# Nanobody variants against the LexA repressor

The target was the LexA repressor from Eubacteriales.

Target sequence: MSELLNDKQKRVLDFLRRRSQSGIPPTVREICRETGIKSTSSVHAVLLKLNQMGYISKDDKASRSIRLEGAVTAESVPVLGVVTAGIPILAVENIEEYIPVEMSLARDKELFALRVRGDSMIDAAILDGDYVICEQTEWVRSGEIVVALMEDEATVKRYVNRDGVIALMPENDAYEPIYPESLQILGRVVALYRKM

Starting nanobody, numbered sequentially along the chain: EVQLVESGGGLVKPGGSLRLSCAASGFTISSYHTAWFRQAPGKEREFVSAISRSGSPEYADSVKGRFTISRDNAKNSLYLQMNSLRAEDTAVYYCAAPTNPAFADVDEANFKYWGQGTLVTVSS

All structures and binding outcomes here were computed, and none was measured.

## The surface around target Trp139

Trial 1. Computed against the starting design, H33F+N110Y was negative for binding. Binder His33 in CDR1 had rested against target Trp139, and binder Asn110 in CDR3 had hydrogen-bonded to target Asn161. The mutant could not be placed reliably on the target, so there were no new contacts to compare, and neither mutation could be singled out. The starting design remained the current lead.

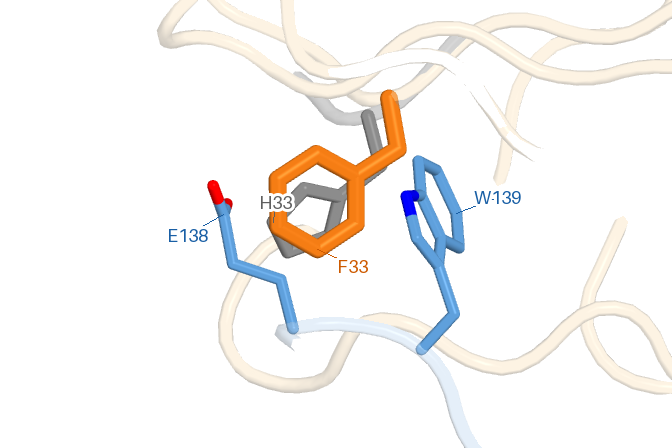
H33F beside target Glu138 and Trp139, with the old side chain gray, the new one orange and target residues blue. Only one of the repeated predictions is pictured each time, with dashes for its possible hydrogen bonds; some don't hold up in repeat predictions, and the text doesn't count them.

Trial 2. H33Y+F103L+V106M: essentially no change in predicted binding. Binder Tyr33 and Met106 still lay against target Trp139, although position 106 lost contact with target Arg141. Binder Phe103 had covered target Ile166 and Leu183, whereas Leu103 only brushed target Tyr159, Asn161 and Ile166. Elsewhere, binder Ala104 left Trp139, and binder Arg53 gained a hydrogen bond to the Leu183 backbone. Gains and losses may have cancelled, and the mutations were not kept.

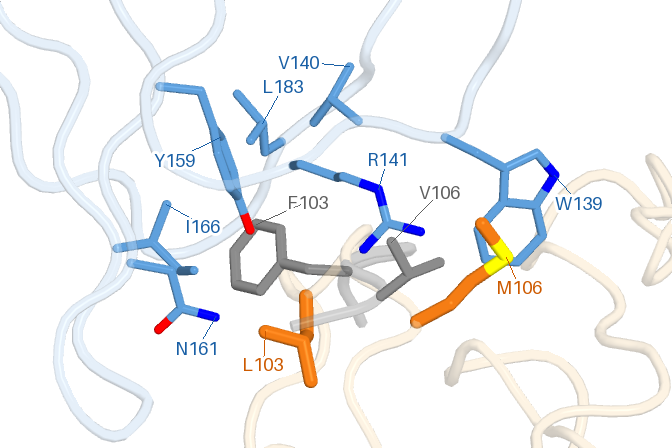
F103L and V106M among target Trp139, Arg141, Tyr159, Asn161, Ile166 and Leu183.

Trial 3. The binder with E58L was predicted to be a far stronger hit than the current lead. Binder Glu58 in CDR2 had touched target Trp139 and formed a salt bridge with target Arg141. Leucine kept only the tryptophan contact, suggesting that a nonpolar neighbor for the indole ring was worth more than the charge pair.

Other contacts shifted too. Binder Arg53 hydrogen-bonded to the backbone of target Leu183, while binder Phe103 lost touch with that residue. Binder Ala104 traded Trp139 for packing and a backbone hydrogen bond with target Tyr159. E58L was carried forward.

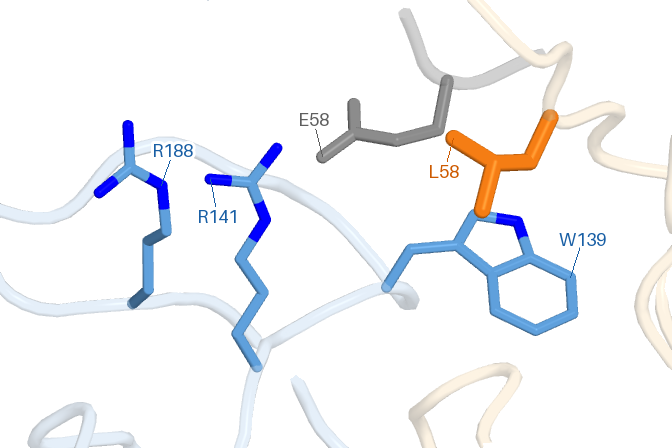
E58L with target Trp139, Arg141 and Arg188.

## CDR3 at target Ile166

Trial 4. Adding A102S+F103Y was expected to make binding weaker. Binder Ala102 had sat against target Pro180, Glu181 and Ser182, but serine only grazed that loop. Binder Tyr103 kept the contact with target Ile166 and added a hydrogen bond to the backbone of target Gly164. However, binder Arg53 lost its bond to target Leu183, and binder Ala104 lost its hold on target Tyr159. The added hydroxyls may have unsettled the fit of CDR3, and the pair was dropped.

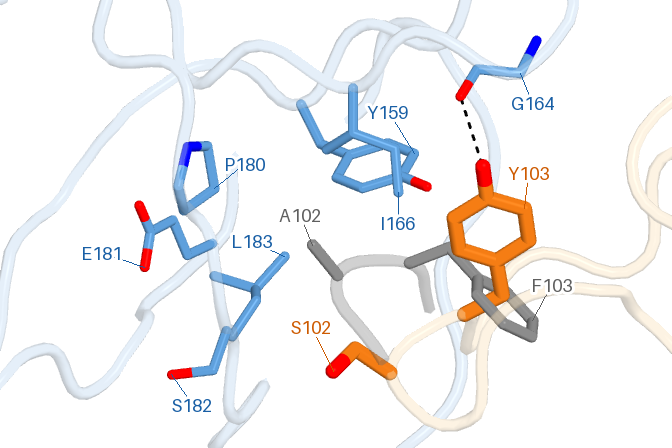
A102S and F103Y with target Tyr159, Gly164, Ile166 and Pro180 through Leu183.

Trial 5. F103A+K112G made the modelled nanobody bind the target better. Even without the ring, binder Ala103 reached target Ile166, and binder Ala102 now touched it as well. A smaller side chain may have let the loop settle closer. Binder position 112 had no stable target contact as lysine or glycine, but glycine could have altered the loop's shape, so the credit could not be divided. Both mutations joined the current lead.

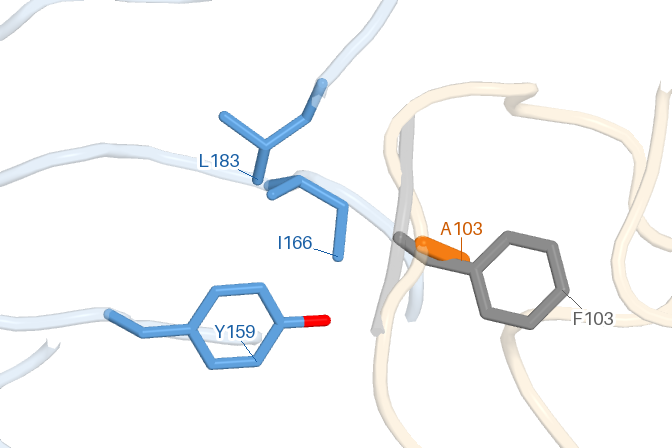
F103A with target Tyr159, Ile166 and Leu183.

## Target Trp139 and the neighboring Val140

Trial 6. Computed against the current lead, H33I was about flat for binding. Isoleucine leaned on target Trp139 as histidine had, so this contact did not appear to need an aromatic ring. Binder Ala103 lost its contact with target Ile166 at no clear net cost. The current lead kept His33.

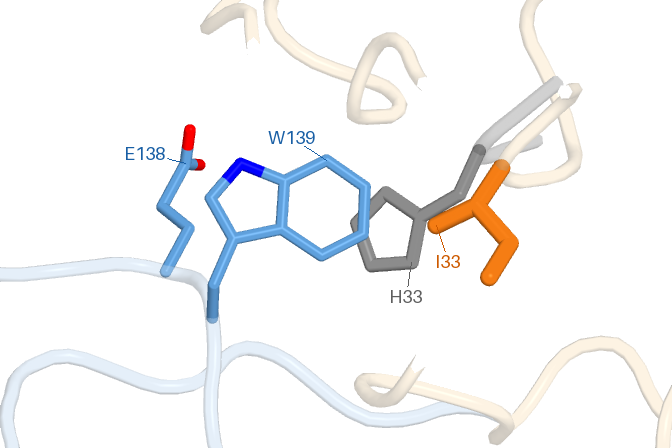
H33I beside target Glu138 and Trp139.

Trial 7. A104I: a worse binder, by prediction. Binder Ala104 had nestled against target Tyr159 and Ile185, with its backbone hydrogen-bonded to Tyr159 and to the backbone of target Val140. Isoleucine added packing against target Val140 and Leu183, but the main-chain bond to Val140 disappeared. The larger side chain probably crowded a closely fitted site, and it was not kept.

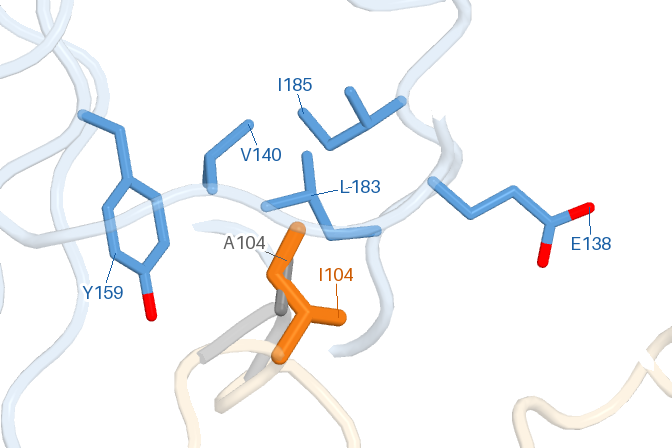
A104I among target Glu138, Val140, Tyr159, Leu183 and Ile185.

## The CDR2 and CDR3 contact patches

Trial 8. The binder with L58D+A102V+V106T was a weaker predicted hit than the current lead. Binder Asp58 and Thr106 both still met target Trp139. Binder Val102 kept target Ile166 and Ser182 while exchanging Pro180 for Glu181. These small contact changes did not explain the result. More polar surroundings for the tryptophan were a plausible cause, consistent with the earlier preference for leucine over glutamate. None of the mutations was retained.

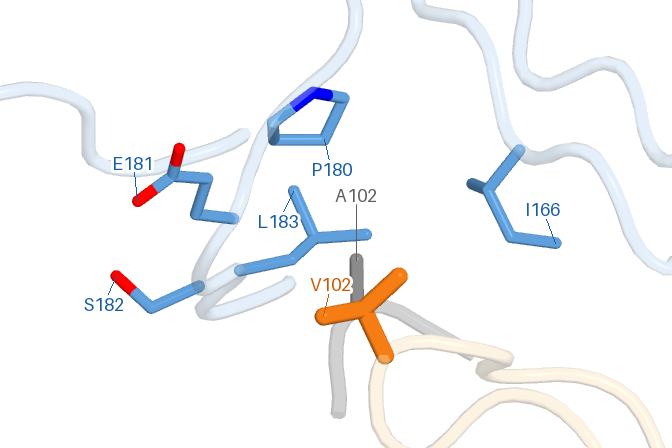
A102V with target Ile166 and Pro180 through Leu183.

Trial 9. Adding L58A+N100R was predicted to make binding far weaker. Binder Ala58 still touched target Trp139, though alanine offers much less nonpolar surface. Binder Asn100 had skimmed target Gly164, Ile166, Pro180 and Glu181, whereas arginine found no lasting partner.

Binder Ala102 also lost target Ile166 and Pro180, and binder Arg53 lost its bond to target Leu183. New contacts from binder Ala103 to target Tyr159 and binder Ala104 to Trp139 evidently did not compensate. Thinner cover for the tryptophan, a displaced CDR3 or both could have been responsible. The current lead stood.

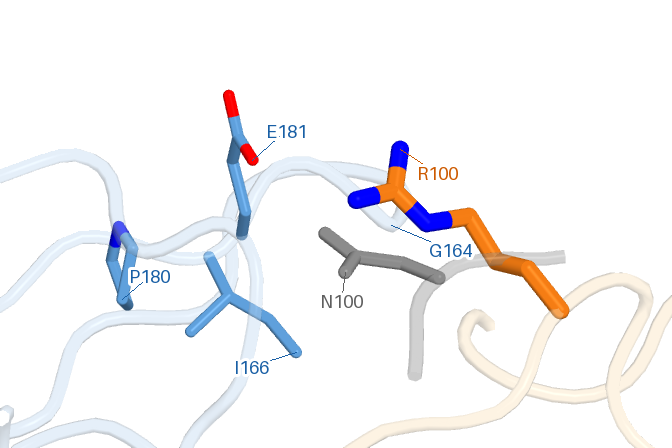
N100R with target Gly164, Ile166, Pro180 and Glu181.

Trial 10. S52K made the nanobody bind the target worse in the prediction. Binder Ser52 had hydrogen-bonded to target Glu138. Lysine stayed against Glu138 and target Trp139 but lost that bond and formed no salt bridge, despite its complementary charge. The bond from binder Arg53 to target Leu183 went as well. A short hydroxyl side chain seemed to suit the spacing better, and Ser52 stayed.

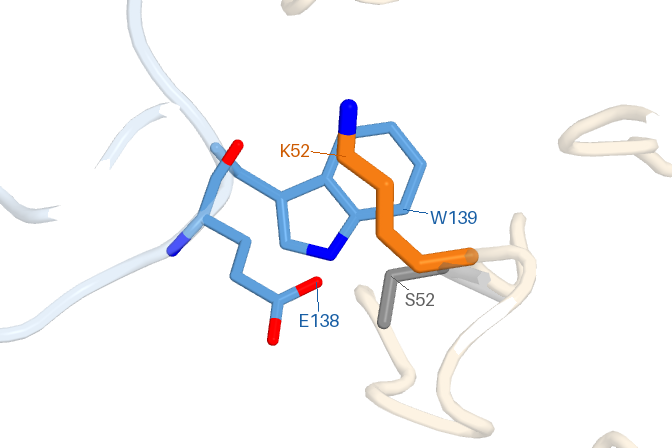
S52K beside target Glu138 and Trp139.

## The target strand and loop from Tyr159 to Gly164

Trial 11. Computed against the current lead, Y32K+R53N+A109I was positive for binding. Binder position 32 had no persistent target contact before or after, and binder Asn53 gave up the arginine's bond to target Leu183. Binder Ala109 had touched target Asp163, and isoleucine extended that contact to Gly164. The wider packing was the most visible gain, although no variant isolated it. All three mutations were carried forward.

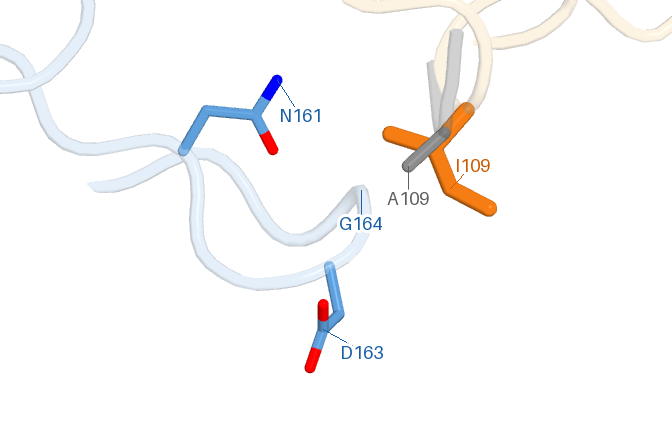
A109I with target Asn161, Asp163 and Gly164.

Trial 12. A104K+D105N+I109R: a far worse binder, as modelled. Binder Lys104 preserved the alanine's contacts and added packing and a hydrogen bond at target Leu183, but it brought a long, charged side chain into a largely nonpolar site. Binder Asn105 kept the aspartate's side-chain bonds to target Tyr159 and Asn161 while losing its backbone bond to Tyr159. Binder Arg109 lost target Gly164 and scarcely reached Asp163. Any of these changes could have contributed, and all were discarded.

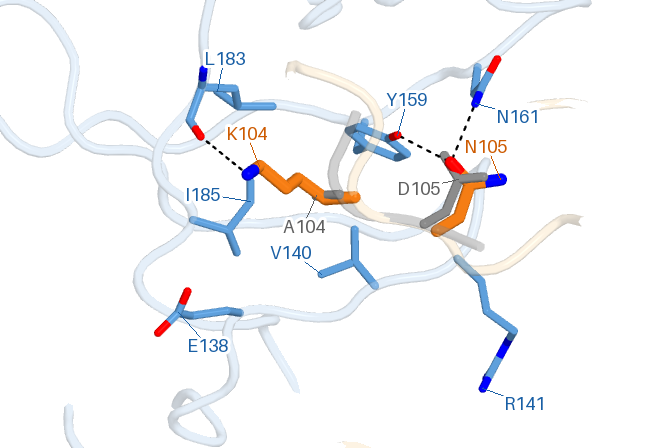
A104K and D105N among target Val140, Tyr159, Asn161, Leu183 and Ile185.

## The target loop from Pro180 to Ile185

Trial 13. The binder with A104F was predicted to be a weaker hit than the current lead. Phenylalanine retained the backbone bonds to target Val140 and Tyr159, but it lay against target Leu183 and Ile185 and no longer against Tyr159. Since those bonds survived here, bulk looked like the problem shared with isoleucine. Binder Ala104 stayed.

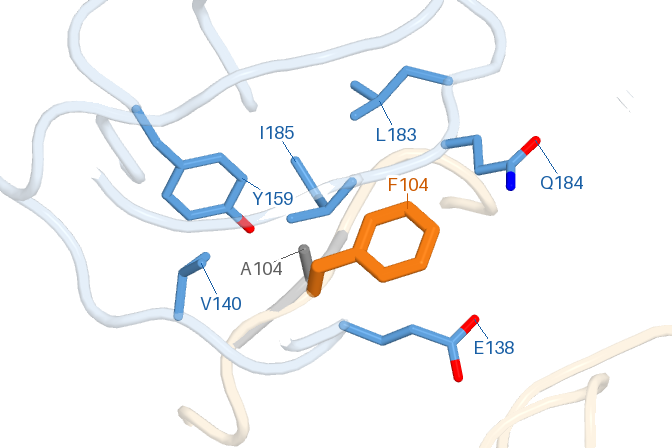
A104F with target Val140, Tyr159 and Leu183 through Ile185.

Trial 14. Adding S52K+P57I+A104Y was expected to weaken binding. Binder Lys52 again lacked the hydrogen bond to target Glu138, and binder position 57 remained only marginally in touch with target Trp139. Binder Tyr104 kept the alanine's contacts, spread onto target Glu138, Leu183 and Gln184, and hydrogen-bonded to the target backbone at Leu183 and Ile185.

Meanwhile, binder His33 left Trp139, and binder Ser56 bonded to it through the side chain instead of the backbone. S52K had been unfavorable alone, so the tyrosine's own effect was uncertain, but its added contacts did not rescue the combination. The current lead was unchanged.

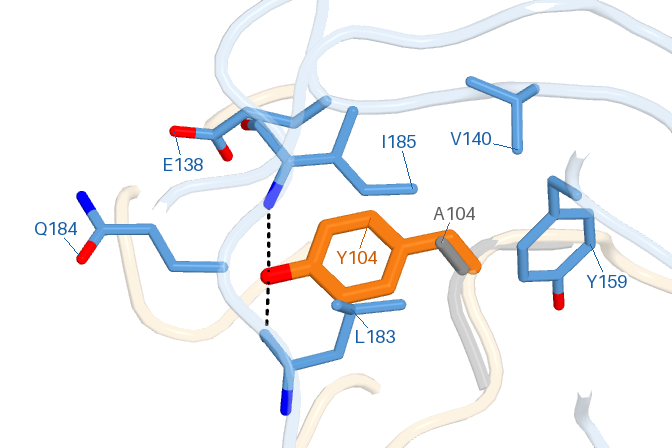
A104Y with target Glu138, Val140, Tyr159 and Leu183 through Ile185.

Trial 15. P101N+A102V left the modelled nanobody binding about as before. Binder Asn101 lost the proline's contact with target Ser182. Binder Val102 held target Ile166 but traded Pro180 and Ser182 for Glu181, and binder Asn100 lost a hydrogen bond to the backbone of target Gly164. This stretch appeared tolerant, which also made A102V a less likely cause of the decline in trial 8. The pair was not adopted.

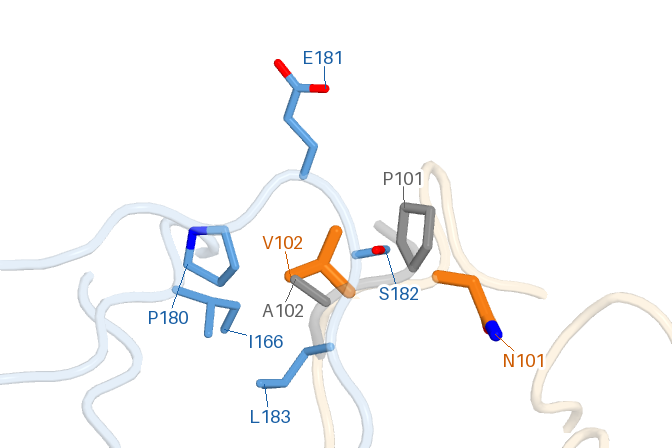
A102V and P101N with target Ile166 and Pro180 through Leu183.

## The whole interface

The best design came from trial 11 and carried Y32K+R53N+E58L+F103A+A109I+K112G. It was predicted to bind far better than the start, with a confidently modelled interface.

Final sequence: EVQLVESGGGLVKPGGSLRLSCAASGFTISSKHTAWFRQAPGKEREFVSAISNSGSPLYADSVKGRFTISRDNAKNSLYLQMNSLRAEDTAVYYCAAPTNPAAADVDEINFGYWGQGTLVTVSS

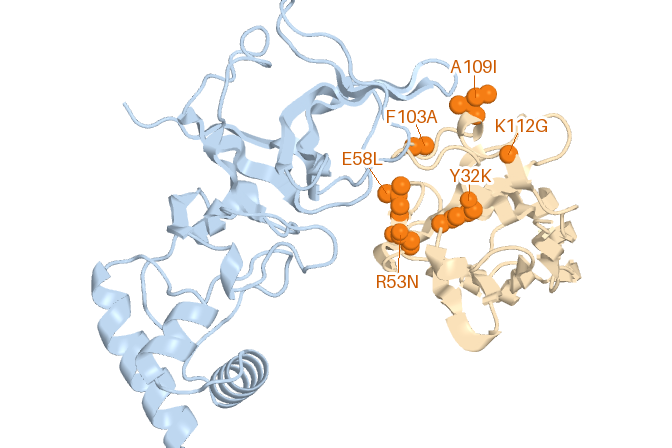
The whole final complex, with the target pale blue, the binder pale orange and side chains that differ from the start as orange spheres.

The predictions favored surrounding target Trp139 with binder His33, Ala50, Leu58 and Val106, supported by a backbone hydrogen bond from Ser56. The clearest preference was for a sizeable nonpolar side chain at binder position 58, even at the cost of a salt bridge, while position 33 also accepted isoleucine. Target Glu138 was served by short hydrogen-bond donors, binder Ser52 and Ser54.

In CDR3, the predictions favored a small Ala104 with its backbone bonded to target Val140 and Tyr159. Beside it, binder Asp105 bonded to target Tyr159 and Asn161, and binder Asn110 to Asn161. A small binder residue at 103 against target Ile166, and isoleucine at 109 against target Asp163 and Gly164, were favored only as parts of combinations.

The predictions argued against acidic residues at binder position 58, lysine at 52 and bulk at 104, and less directly against alanine at 58. At position 104, larger side chains reached more of the target, yet no design carrying one matched its alanine parent in predicted binding.